# A minibinder for an archaeal EVE domain

The target is an EVE domain-containing protein from a Nitrososphaerales archaeon: MDNRIIKAMQVLEDRVQGGFWSLNRRTGNFYRIKEGDRVIFYIGGREGKRFMGRCTLASEPHPMDTDQRKRVMGYPSALFTHAVNLKNIKLWREPLPVSDLTEELGFIKKKDLWKVYFRRSIIPIPEKDYNGIISRAEG

The starting binder is: DDDDEDELFYDVLFRVIDVLQRLARQRGGFDFEEFRAPFYEIVPGEDVDADEIYYIAIADYLDDDDDDDFVLLLV

The predicted pose of the binder on its target:
Amino acid sequence: MDNRIIKAMQVLEDRVQGGFWSLNRRTGNFYRIKEGDRVIFYIGGREGKRFMGRCTLASEPHPMDTDQRKRVMGYPSALFTHAVNLKNIKLWREPLPVSDLTEELGFIKKKDLWKVYFRRSIIPIPEKDYNGIISRAEG
Amino acid sequence: DDDDEDELFYDVLFRVIDVLQRLARQRGGFDFEEFRAPFYEIVPGEDVDADEIYYIAIADYLDDDDDDDFVLLLV
Repeated sequence: MDNRIIKAMQVLEDRVQGGFWSLNRRTGNFYRIKEGDRVIFYIGGREGKRFMGRCTLASEPHPMDTDQRKRVMGYPSALFTHAVNLKNIKLWREPLPVSDLTEELGFIKKKDLWKVYFRRSIIPIPEKDYNGIISRAEG
Repeated sequence: DDDDEDELFYDVLFRVIDVLQRLARQRGGFDFEEFRAPFYEIVPGEDVDADEIYYIAIADYLDDDDDDDFVLLLV
């Protein structure tokens, strides 16, 4: 198992335990993040590329407080500036490989280049695609 | 409309990717200096984030899986 995937999963678990997600205010689609948004977590990398679980955003983006900044300093990224709070978090025991779903997801229009869509940190998706992912992971 | 902004972003991004792949095939590899001029001819500059597009296109060309990207999909 690649050391990078173990590290990514530890970051996800730490964020879930802390109840927040860390963001850079300059990331694309930052302005589209709103309290109440339903969210799917995705982890990339060679051994990732999987949907990991879901949550609901419990806040809009806000500057990280001292405790949040301390918590992220244990992981590589000095670029985080903001956080969103999380609620109703559910991580799936068996993460869902995205490659199994690409034909079903309407937001992925170029199926042979599906990985490109996941090189952005924030992706709006239609409710139909959200429901499809939930159905596969939880149904 | 947010959908129009997404359409423009991906239209430009996939054009840049296509041009990059064509140039790399013609020359047996990628050289940043050789890509600069075609890049500026494609990206409009004010309706899309050119830096983001360029970064994504380079990462895609390199098949860069070294960063474990975290993505939030929002509804």

The binder's C-terminal strand, residues 70–75, forms backbone hydrogen bonds with target R38, I40 and Y42 on one side and S121, I123 and I125 on the other. Binder helices 1 and 3 cover target V116–R120, and an acidic binder loop runs past target R4 and G44–K49. All structures and effects on binding here are computed predictions, not measurements.

## The terminal strand and helix contacts

The variant I56->L + D60->F + L73->Y ranks far lower than the start. Both helix positions keep their partners, while binder Y73 gains target I40, Y42 and I123 but loses F107. Tyrosine may fit this hydrophobic pocket poorly, though its effect is not isolated.

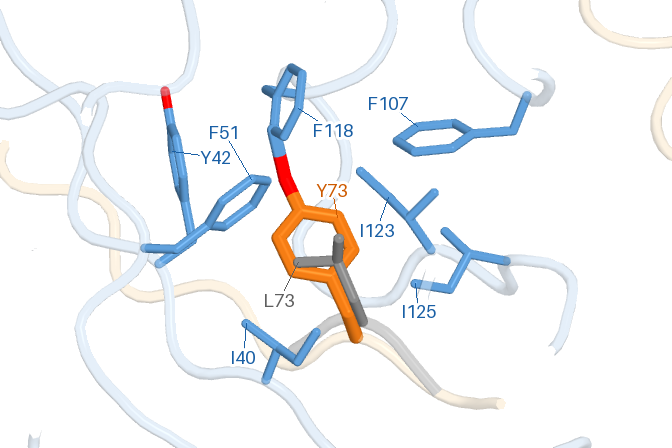
L73->Y among target I40, Y42, F51 and F107, with the old side chain gray, the new one orange and target residues blue. In every panel, a dashed line is a polar contact in that particular model; the text goes by what most predictions agree on, which may be fewer bonds.

L73->M + V75->I is predicted to be harmless but no improvement, so the start stays. Flexible methionine keeps leucine's pocket contacts, including target F107, and adds I40. Binder I75 loses target I125 but still meets R38, E127 and Y130.

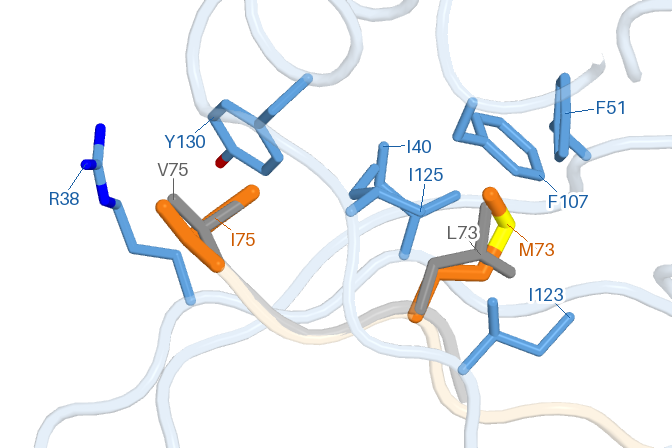
L73->M + V75->I beside target R38, F51, F107 and Y130.

With D18->E + L74->I, predicted affinity rises, and this becomes the best design so far. Binder I74 keeps its backbone bonds and its contacts with target I33 and I122, and adds P124. Its β-branched side chain may suit the strand, although E18, which makes no lasting target contact, could also contribute.

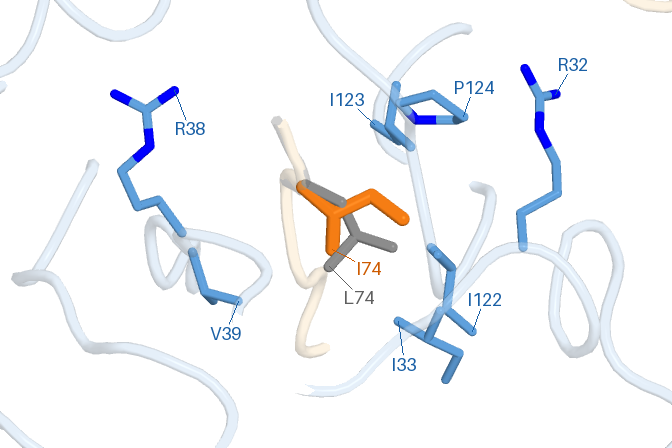
L74->I near target I33, I122 and P124.

L13->F + I17->M is predicted to bind much worse. Both original helix 1 side chains rest against target V116; F13 still does, but M17 does not. This small hydrophobic patch may prefer the original aliphatic shapes.

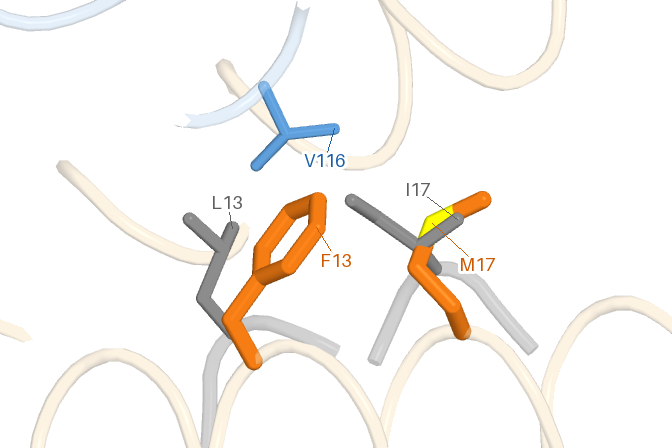
L13->F + I17->M beside target V116.

## The acidic loop and the strand

E52->K + D60->E + D68->L + D69->N ranks far lower. Binder L68 gains contacts around target R4 and I5, N69 bonds to the target F118 backbone, and E60 reaches target L113. However, K52 replaces a salt bridge to target R120 with a like charge, a plausible cost despite the added contacts.

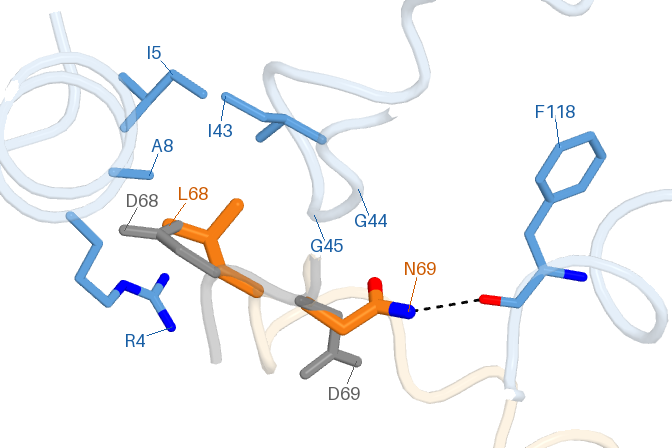
D68->L + D69->N near target R4, I5, A8, G44 and F118.

Predicted affinity falls sharply with F9->S + L73->V. The complex has no reliable placement, so new contacts cannot be read. Both substitutions shrink side chains that met the target, one at R120 and the other in the F51/F107 pocket, and either could be responsible.

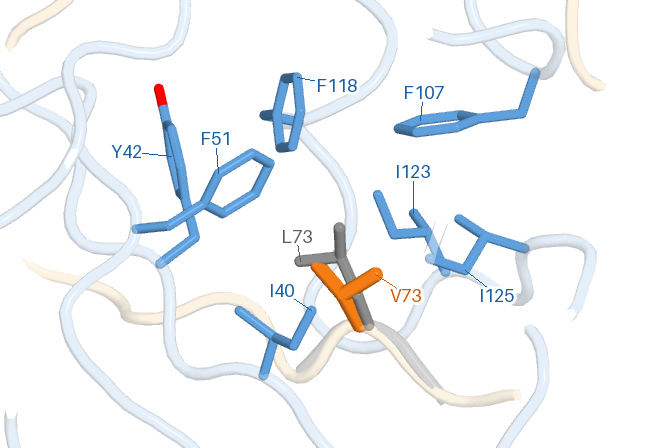
L73->V with target F51, F107, F118 and I125.

D65->T + D67->Y + F70->I + I74->Y is predicted to be very harmful. Binder T65 gives up the salt bridge to target K49, and Y67 only grazes target R4. Binder I70 and Y74 touch more target residues than before, so the lost charge pair or a poorer fit along the strand may outweigh that gain.

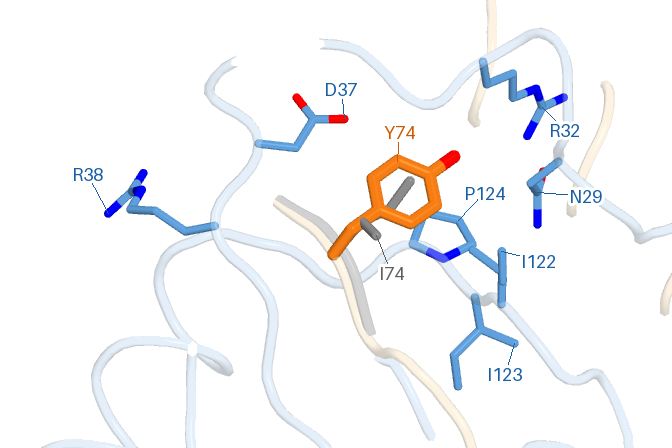
I74->Y among target N29, D37, I122 and P124.

A59->Q + V75->A leaves the ranking about level and is not kept. Binder Q59 hardly reaches target R119, while A75 retains only target Y130 and the backbone bond to R38. Hydrophobic bulk at the strand's tip appears dispensable.

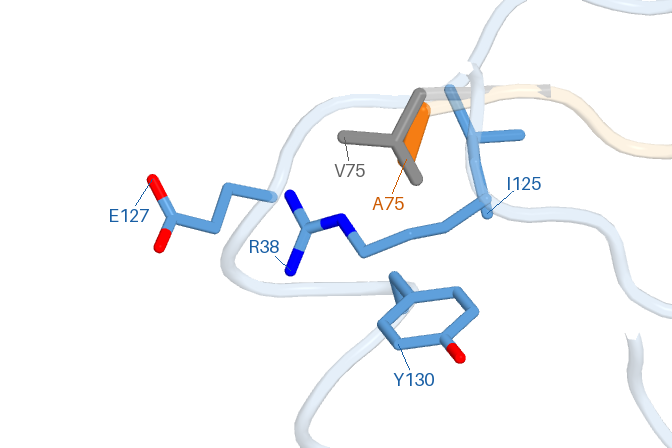
V75->A near target R38, I125, E127 and Y130.

Q26->E + D60->E + V71->S ranks higher and becomes the best design so far. Binder S71 trades nonpolar contact with target F118 and R120 for hydrogen bonds to their backbone, suggesting that a small hydroxyl suits this spot. The longer E60 lies along target R119 and keeps that salt bridge, while E26 has no stable target partner. The credit cannot be divided among them.

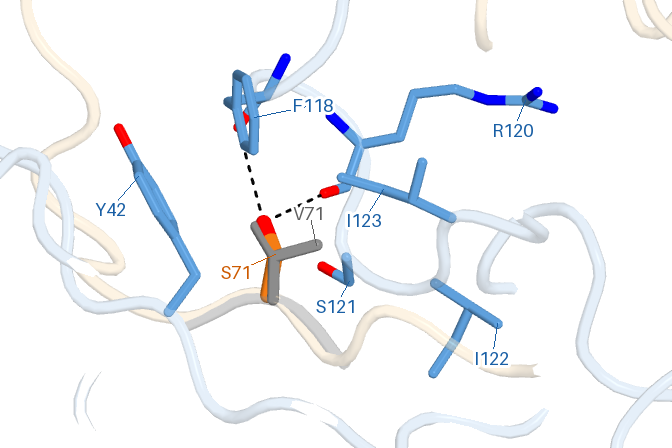
V71->S beside target Y42, F118, R120 and I123.

I56->F + D64->K + D69->E is predicted to bind far worse. Binder positions 64 and 69 keep their backbone bonds and F56 adds target R120, so the contacts explain little. A lysine near target R119 may be electrostatically unfavorable.

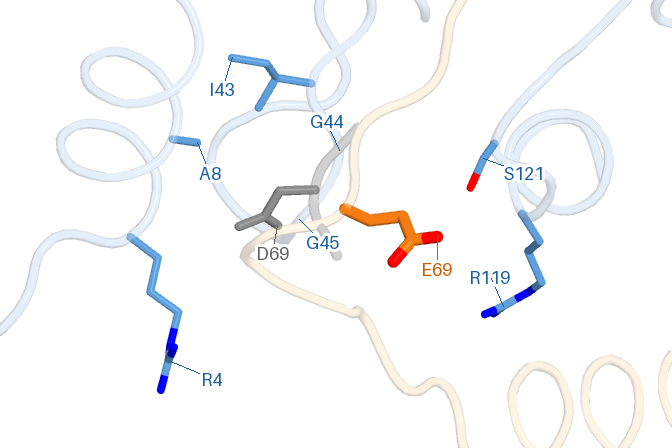
D69->E near target R4, G44 and R119.

## Helix 1 and the hydrophobic anchors

For D2->V + Y10->I, predicted affinity falls. Binder I10 still meets target Y117 and R120, but V2 loses the salt bridge to target R32. Other charge pairs rearrange, with binder D3 taking up R32 and E52 releasing R120, and the new pattern may be less favorable.

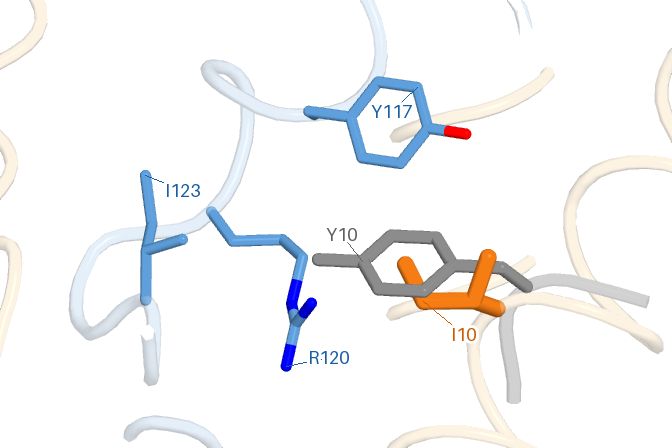
Y10->I beside target Y117, R120 and I123.

I56->Y + E60->D + L73->Y ranks far lower, and the binder's position becomes too uncertain to assign contacts. Tyrosine at 73 again accompanies a large drop, but again alongside substitutions at 56 and 60, so the pocket is only one suspect.

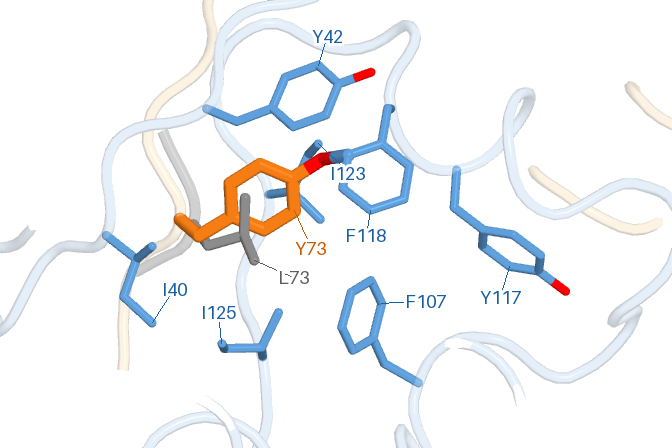
L73->Y among target I40, Y42, F107 and F118.

F9->Y + Y10->L + D65->A is predicted to be strongly harmful. Binder positions 9 and 10 keep their partners, whereas A65 loses target R46 and the K49 salt bridge. Salt bridges to target R32 and R120 also vanish, pointing to weaker charge complementarity.

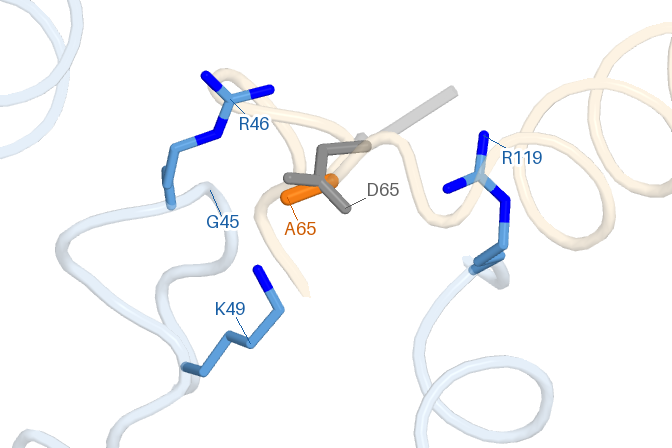
D65->A near target G45, R46, K49 and R119.

Predicted binding is much worse with F70->Q + L72->T + I74->R. Binder Q70 leaves target A8, V11 and I43, while T72 and R74 make only glancing contacts and lose their backbone bonds to target S121, I123 and I125. Making this face of the strand polar probably removes the packing that seats it.

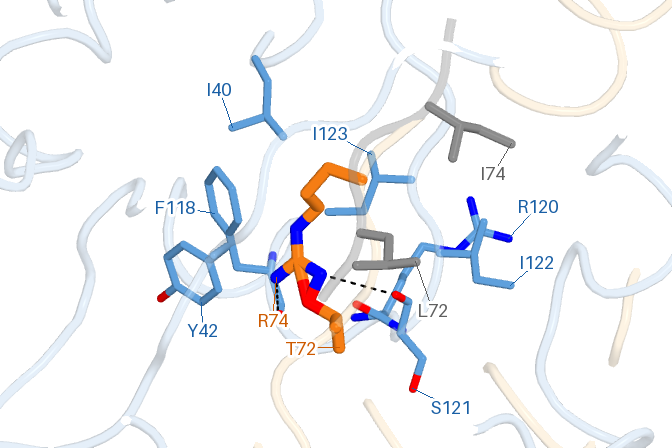
I74->R + L72->T near target I40, Y42 and S121–I123, with the old binder laid onto the new pose.

## The polar rim and the strand pocket

D6->N + Y10->L + D68->N + V75->N is predicted to be helpful and becomes the best design so far. Binder N6 swaps a salt bridge to target R32 for hydrogen bonds to N29 and R120. Binder position 68, previously unengaged, now bonds to the backbone of target F118 and R120, and N75 adds bonds to target R38 and the I125 backbone. Binder L10 keeps target Y117 but loses R120. Amides both donate and accept hydrogen bonds, which may explain the combined gain.

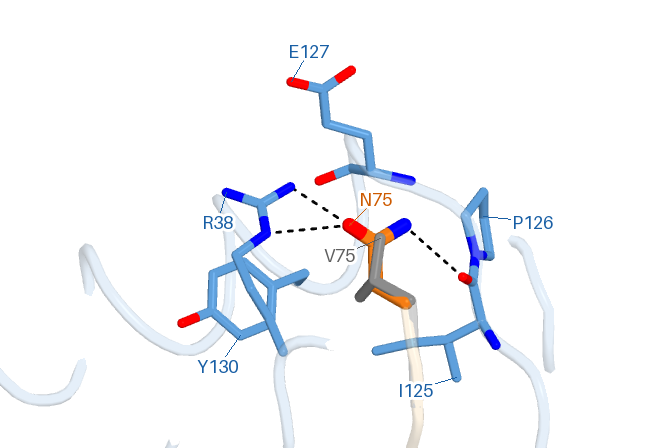
V75->N among target R38, I125, E127 and Y130.

N6->D + I56->A + E60->V + L73->I ranks far lower. Binder D6 forms a salt bridge with target R120, but V60 loses the one to R119, and A56 offers that arginine less surface. Binder I73 loses target F107, as Y73 did, hinting that side-chain shape matters in this pocket.

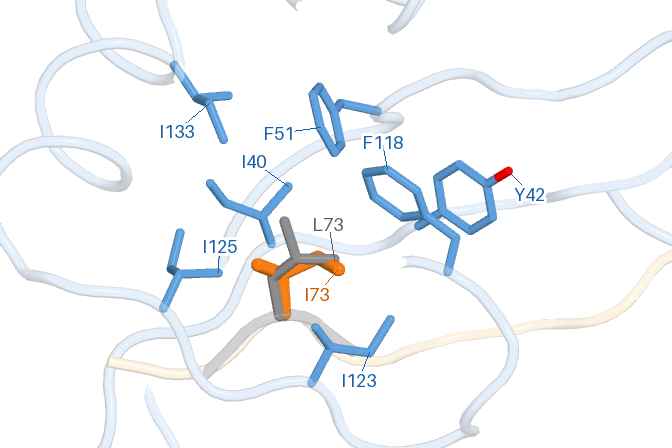
L73->I among target I40, Y42, F51 and F118.

N6->D + D69->V makes little difference to predicted affinity and is not kept. Binder D6 retains target N29 and P124 and pairs with R120. Binder V69 loses a salt bridge to target R4 but keeps its backbone bond to G44. Unless these effects cancel, N6->D is unlikely to explain the previous drop.

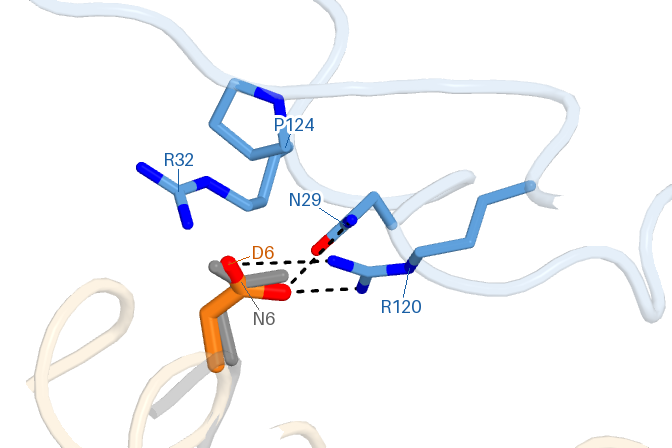
N6->D near target N29, R32, R120 and P124.

## What the target favors

The best design overall ranks far higher than the start and has a confidently predicted interface. It carries D6->N + Y10->L + D18->E + Q26->E + D60->E + D68->N + V71->S + L74->I + V75->N: DDDDENELFLDVLFRVIEVLQRLARERGGFDFEEFRAPFYEIVPGEDVDADEIYYIAIAEYLDDDDDNDFSLLIN

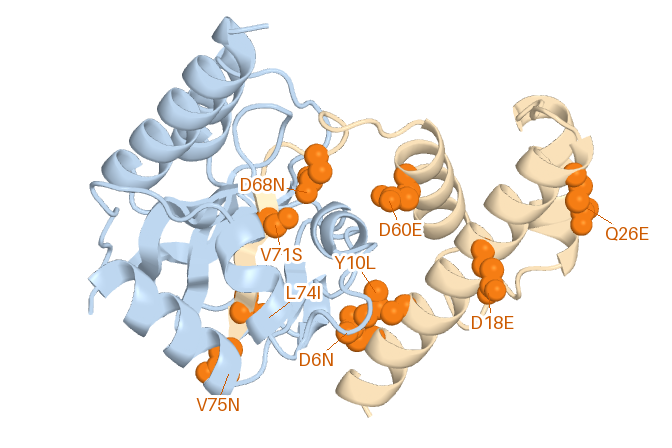
The final complex, with the target pale blue, the binder pale orange and side chains that differ from the start as orange spheres.

The predictions favor a strand paired on both edges and anchored by hydrophobic side chains: binder F70 against target A8, V11 and W21, L72 against V39 and F41, and I74 against I122. Binder position 73 suits leucine or methionine, which reach target F107. Binder L13 and I17 cover target V116, and I56 lies against R119.

Around these anchors, the predictions favor hydrogen-bonding side chains at binder positions 68, 71 and 75, and acids at 52, 60 and 65 facing target R120, R119 and K49. Positions 6, 59, 69 and 75 tolerate some variation.

Most substitutions come in groups, so individual assignments remain inferences. The lower-ranking variants argue against polar replacements for the strand anchors, tyrosine or β-branched residues at 73, replacing I56, removing D65, and placing lysine near the target's arginines.